Client: My target is a bacterial ester cyclase: MDQDRLAERYRRYLDCLNERRWDDLAGFLEASVVYNGVPGSAAEYRDARIDEVERIPDLRFVIGLLVVQGDHVGARLDFRCTPVGEFLGFPPTGRTVAFSENVFYLFREGRIAEVWSVIDREAVRRQMAP

The starting nanobody is: EVQVVESGGGLVQPGGSLRLSCAASGFPFGTVILNIGWYRQAPGNQHERVAIIFDDGITLYPDSVKGRFTISRDNAKNTGYLQMNSLKSEDTAVYYCATNTRDSGGKQYLYWGQGTQVTVSS

Structure prediction before any mutation:
Amino acid sequence: MDQDRLAERYRRYLDCLNERRWDDLAGFLEASVVYNGVPGSAAEYRDARIDEVERIPDLRFVIGLLVVQGDHVGARLDFRCTPVGEFLGFPPTGRTVAFSENVFYLFREGRIAEVWSVIDREAVRRQMAP
Amino acid sequence: EVQVVESGGGLVQPGGSLRLSCAASGFPFGTVILNIGWYRQAPGNQHERVAIIFDDGITLYPDSVKGRFTISRDNAKNTGYLQMNSLKSEDTAVYYCATNTRDSGGKQYLYWGQGTQVTVSS
Repeated sequence: MDQDRLAERYRRYLDCLNERRWDDLAGFLEASVVYNGVPGSAAEYRDARIDEVERIPDLRFVIGLLVVQGDHVGARLDFRCTPVGEFLGFPPTGRTVAFSENVFYLFREGRIAEVWSVIDREAVRRQMAP
Repeated sequence: EVQVVESGGGLVQPGGSLRLSCAASGFPFGTVILNIGWYRQAPGNQHERVAIIFDDGITLYPDSVKGRFTISRDNAKNTGYLQMNSLKSEDTAVYYCATNTRDSGGKQYLYWGQGTQVTVSS
């Protein structure tokens, strides 16, 4: 898949998440997705995204930086959201938090096969810890 | 010396609850716990992963336990927990905790506990 098509595919994937189109999500995933070194099914991957949104109903995946090389997508995702459930071990505070995620994806024929994700946990801790 | 020790297993009636704990200690300085997972094995079966939690809080569950089991972790104590609700006879197994770590040089290690028995029987 060429670079422009892969970038557009990734934007459609994020649209799917932001619009909560859970039944469509499987079209963006391999049957098995390796997340931070751990294989899981597409259903497990989807359910993890549903759980995130249940804990943070206003969660929105916003691209701050996007790079594409070969079959890989790299992104900095910027978040400004308000948890109503536990997030990273912290109870909700009622206040909006801002943080980033640096994430890389391996795609195979337009489907996510592997994800390497790092979230700015310290930014969350500073805003949500007592 | 690295130790991973499970606790909280036991005998419970169907529909009951148990909370398993996984205490990990003895890691070299600079070790990061990348994830904590719970696995189970019934006699004659292979290990089945029933929950995993990553250092960013992402969790994965197979359909067989989704909605009934909840994994959590306390990073300050290097402890993982598995809350098991609505237990069924099919949940009877030895439950193992596994910790996946990365040392200061970037090398990854997987440490297993010795297991704790969960028996669901009327």

Where does it sit?

Consultant: Numbering each chain sequentially, its CDR2 loop and nearby framework cover the target's strand residues Tyr35, Val38 and Ile119 and helical residues Glu44, Asp47, Glu52 and Arg121. All structures and binding changes here are computed, not measured.

Client: The binder's Asp55 hydrogen-bonds through its backbone to target Arg121, while Asp56 hydrogen-bonds to target Tyr35 and rests against Ile119. How do asparagine in place of Asp55 and serine in place of Asp56 change binding?

Consultant: They sharply erode predicted binding, leaving no reliable pose. Serine may be too short to reach both partners, but the two substitutions cannot be separated.

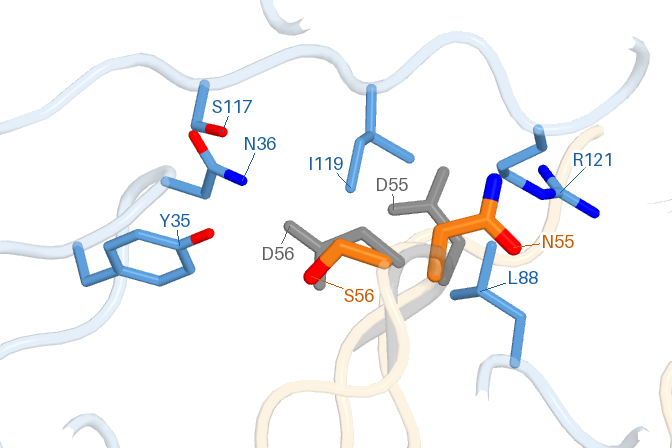
Asn55 and Ser56 overlaid on the baseline pose near target Tyr35, Ile119 and Arg121, with old side chains gray, new ones orange and target residues blue. In every panel, a dashed line is a polar contact in that particular model; the text follows the consensus of the predictions, so the two can differ.

Client: Consider asparagine in place of Gln108, a CDR3 residue with no lasting target contact. Does it raise, lower or preserve binding?

Consultant: It lowers predicted binding greatly, and the nanobody's placement becomes uncertain. The contacts don't explain why.

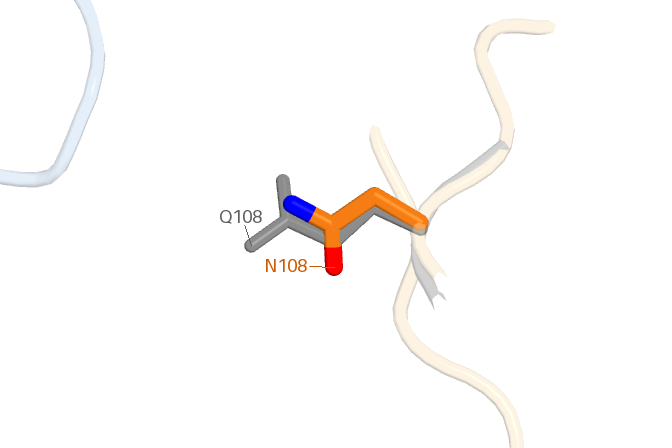
Asparagine in place of Gln108 on the baseline pose, with no target residue close enough to draw.

Client: Binder Ile58 lies against target Tyr35 and Glu52. Should histidine there, with glutamate in place of Asp55, target Arg121's partner, go into affinity maturation?

Consultant: No; the pair is predicted to undermine binding severely, with no convincing complex. Glutamate keeps the charge but adds length, while histidine puts a polar ring where a hydrocarbon sits. Either could disturb the fit.

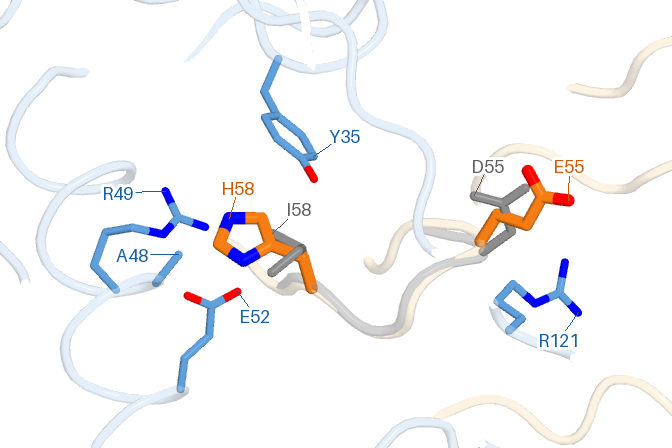
Glu55 and His58 on the baseline pose, near target Tyr35, Glu52 and Arg121.

Client: Binder Asp56 meets target Tyr35 and Ile119, and binder Leu60 touches target Glu44. What do glycine in place of Asp56 and arginine in place of Leu60 do?

Consultant: Modelled binding falls steeply, and no dependable pose emerges. Arginine might seem suited to Glu44, but its length could be awkward, and glycine removes a contacting side chain.

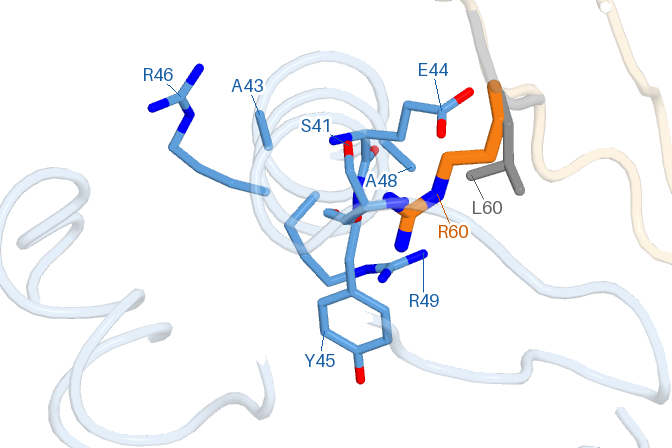
Arginine in place of Leu60 on the baseline pose, near target Glu44, Tyr45 and Ala48.

Client: Consider phenylalanine alone in place of Leu60, beside target Glu44. Does binding rise, fall or hold?

Consultant: On this baseline it is predicted to fall a long way. Without a trustworthy pose, there are no new contacts to explain that.

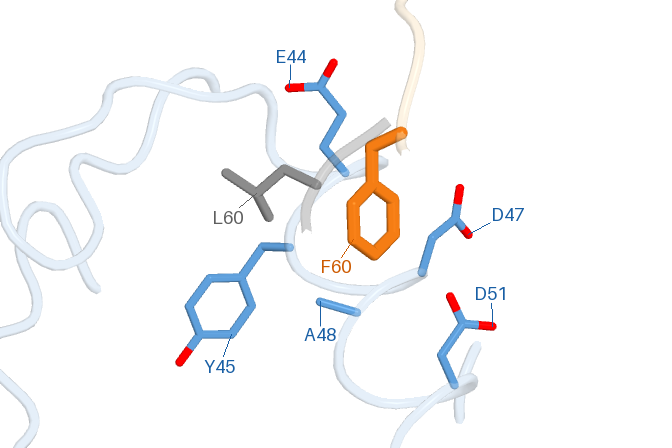
Phenylalanine in place of Leu60, near target Glu44, Tyr45, Asp47 and Ala48.

Client: Binder Ile52 touches target Val38, and binder Ile58 touches target Tyr35 and Glu52. Should I adopt methionine in place of Ile52 and tryptophan in place of Ile58?

Consultant: No; expected binding is far weaker, with no settled arrangement. Compact, branched side chains may fit here better than longer or bulkier ones, though either substitution could be responsible.

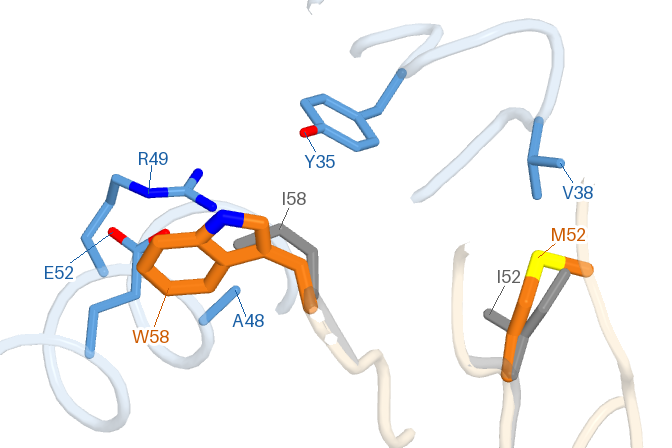
Met52 and Trp58 on the baseline pose, near target Tyr35, Val38 and Glu52.

Client: Briefly, how does asparagine in place of Asp56, against target Tyr35 and Ile119, change binding?

Consultant: It boosts predicted binding greatly, and this variant becomes the baseline. Asn56 keeps both the Tyr35 hydrogen bond and the Ile119 packing. The likely advantage is that a neutral amide of similar size sheds water more easily than a carboxylate beside a hydrophobic residue.

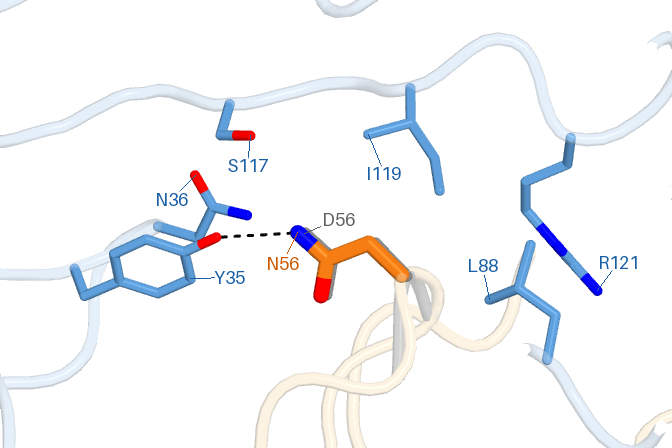
Asparagine in place of Asp56, near target Tyr35, Leu88 and Ile119.

Client: Take asparagine in place of Tyr61, a CDR2 residue that only grazes target Glu44. Is binding raised, lowered or preserved?

Consultant: Lowered, in the prediction, so Tyr61 stays. Asn61 gains a backbone hydrogen bond to Glu44, but perhaps the lost ring helps support the binder's loop.

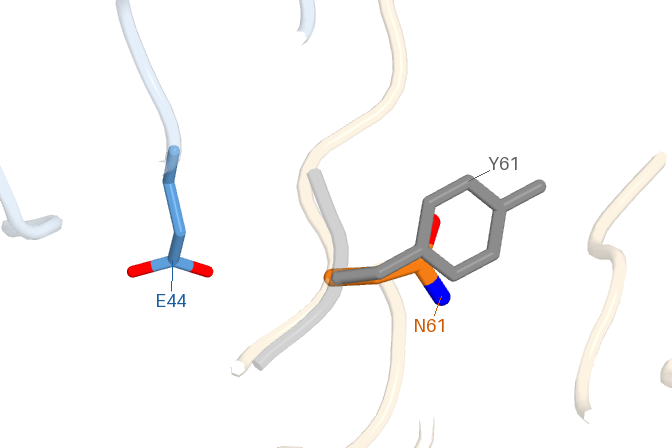
Asparagine in place of Tyr61, beside target Glu44.

Client: Should phenylalanine in place of Leu60 and asparagine in place of Gln108 go in together? The leucine touches target Glu44; the glutamine has no steady partner.

Consultant: Yes; predicted binding improves, and both join Asn56 in the baseline. Phe60 nestles against target Tyr35, Gly40, Glu44 and Ala48, although binder Lys66 loses a salt bridge to target Asp47. Broader packing is a plausible reason, but neither substitution can take sole credit. Each fares badly alone with Asp56 present, so their effects seem to depend on context.

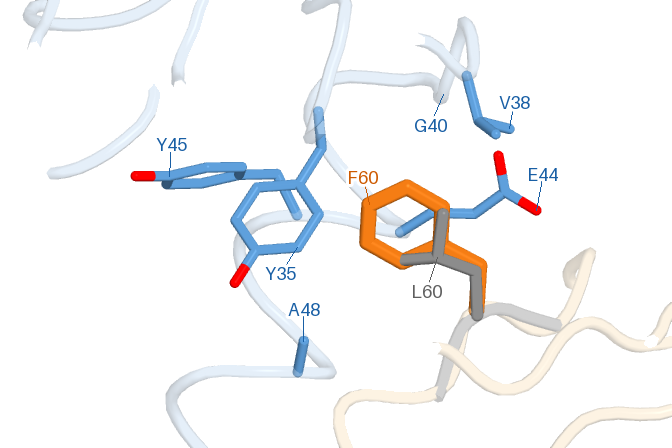
Phenylalanine in place of Leu60, among target Tyr35, Gly40, Glu44 and Ala48.

Client: Binder Phe54 lies against target Tyr35, Asn36 and Val38. How does tyrosine in its place affect binding?

Consultant: It erodes computed binding severely, leaving the pose unresolved. The only addition is a hydroxyl, which may lack room or a hydrogen-bond partner.

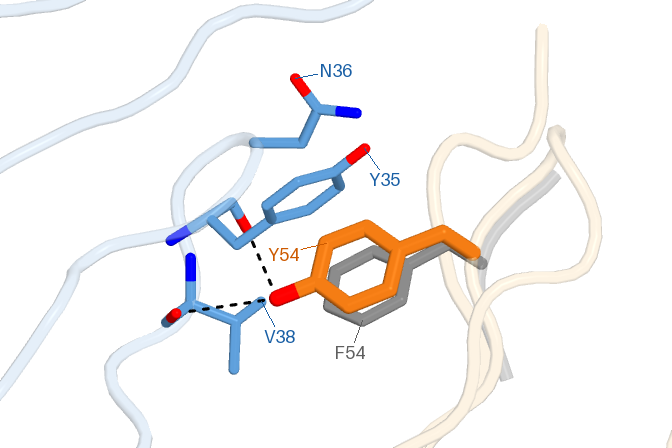
Tyrosine in place of Phe54, near target Tyr35, Asn36 and Val38.

Client: Consider aspartate in place of Ile58, next to target Tyr35 and Glu52. Stronger, weaker or unchanged?

Consultant: Much weaker, by prediction, with no credible placement. Aspartate probably gives up hydrophobic contact with Tyr35 while bringing a negative charge close to Glu52.

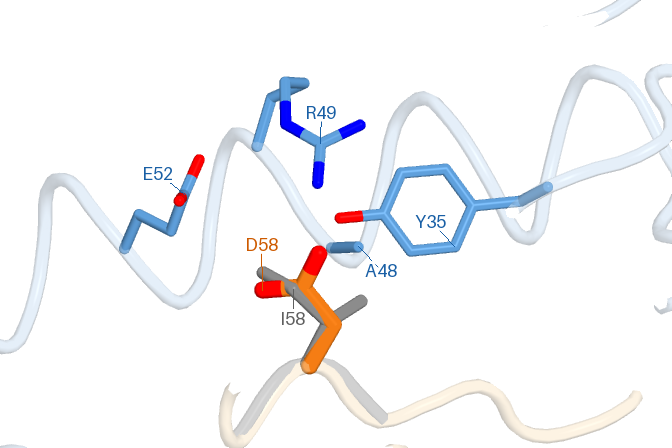
Aspartate in place of Ile58 on the baseline pose, near target Tyr35 and Glu52.

Client: Binder Phe60 covers target Tyr35, Gly40, Glu44 and Ala48, while CDR3's Asn100 makes no persistent contact. Should lysine in place of Phe60 and leucine in place of Asn100 go forward?

Consultant: No; they are expected to undermine binding badly, and no clear pose remains. Lysine may be a poor replacement for the ring's flat surface, though an indirect effect of Leu100 is possible.

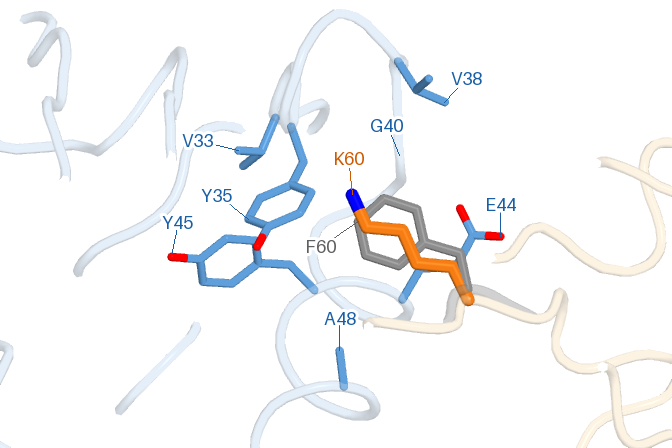
Lysine in place of Phe60 on the baseline pose, near target Tyr35, Glu44 and Ala48.

Client: What happens with arginine in place of Phe60, on that same patch, plus glycine in place of Asn56, which meets target Tyr35 and Ile119?

Consultant: Predicted binding drops sharply, with no well-defined complex. Losing the ring, the amide or both could account for it, since each contacts Tyr35.

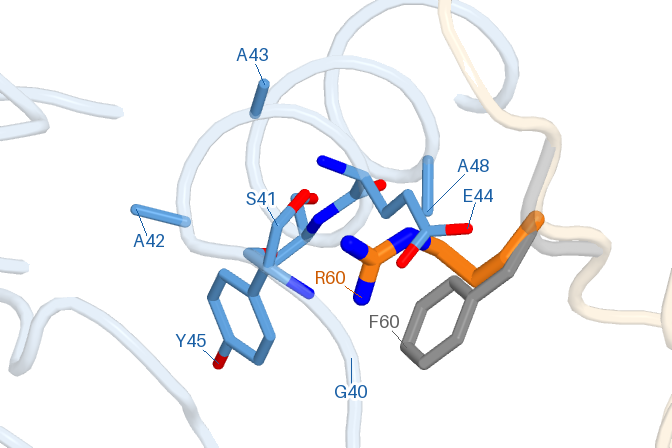
Arginine in place of Phe60 on the baseline pose, near target Gly40, Glu44 and Ala48.

Client: Consider lysine in place of Asp55, whose backbone bonds to target Arg121. Does it raise, lower or preserve binding?

Consultant: It lowers modelled binding greatly, and the pose becomes doubtful. Although the original bond uses the backbone, the side chain can still matter: lysine may repel the positively charged Arg121.

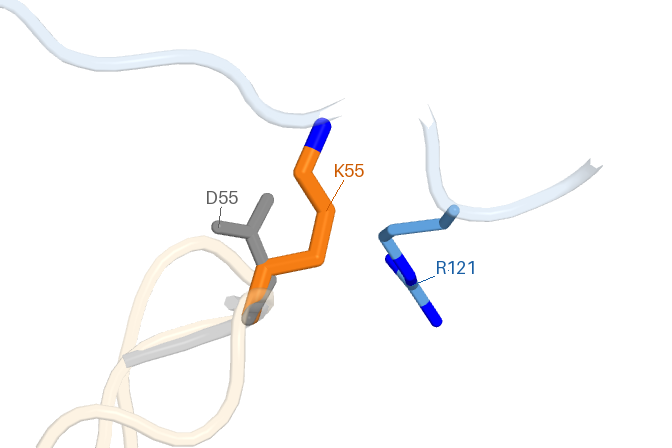
Lysine in place of Asp55 on the baseline pose, beside target Arg121.

Client: Does leucine in place of Asn56 belong in affinity maturation? The asparagine bonds to target Tyr35 and leans on Ile119.

Consultant: No; it is predicted to weaken binding. Leu56 merely brushes target Tyr35, Asn36, Leu88, Ser117, Ile119 and Arg121, and binder Ile58 loses its packing against target Glu52. Neutrality alone seems insufficient; the amide's hydrogen bond and shape probably matter too.

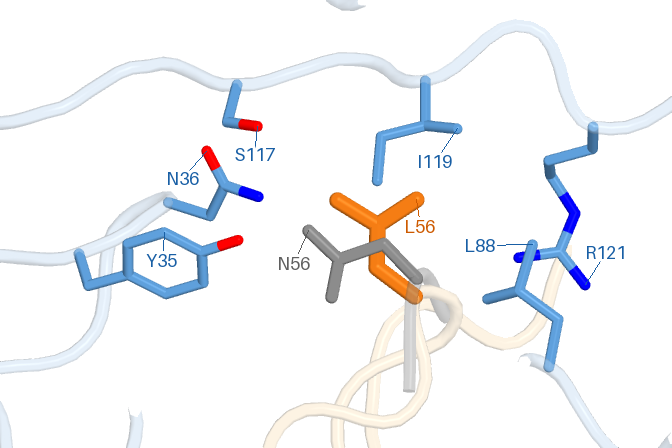
Leucine in place of Asn56, near target Tyr35, Leu88, Ile119 and Arg121.

Client: Which variant ranks highest overall?

Consultant: The one carrying Asn56, Phe60 and Asn108, with a confidently modelled interface and far better predicted binding than the start: EVQVVESGGGLVQPGGSLRLSCAASGFPFGTVILNIGWYRQAPGNQHERVAIIFDNGITFYPDSVKGRFTISRDNAKNTGYLQMNSLKSEDTAVYYCATNTRDSGGKNYLYWGQGTQVTVSS

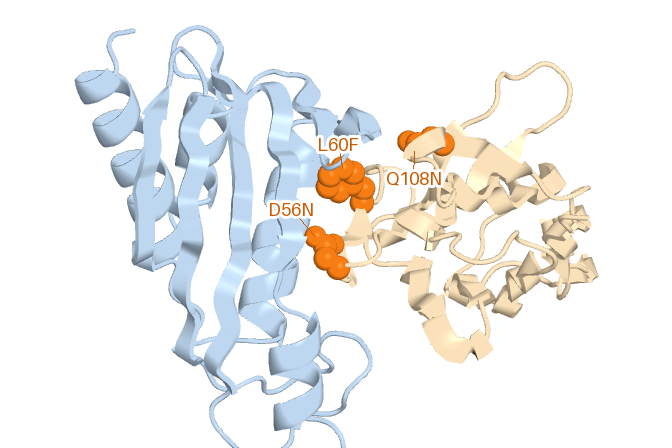
The whole final complex, with the target pale blue, the binder pale orange and side chains that differ from the start as orange spheres.

Client: What does this target want from a binder?

Consultant: The predictions favor a CDR2 gathered around target Tyr35: phenylalanine at 54, a neutral hydrogen-bonding amide at 56, a branched hydrocarbon at 58, and phenylalanine at 60 when accompanied by Asn56 and Asn108. They also favor keeping binder Ile52 against target Val38, and binder Asp55 near target Arg121. The framework's Arg49 and Lys66 add modelled salt bridges to target Glu44 and Asp51, respectively, though no variant tests them.

They argue against a hydroxyl on binder Phe54, positive charge at 55, negative charge at 56 or 58, leucine at 56 and asparagine at 61. Small residues at 56, rings at 58 and positive charges at 60 also look unfavorable, but that evidence comes only from paired substitutions.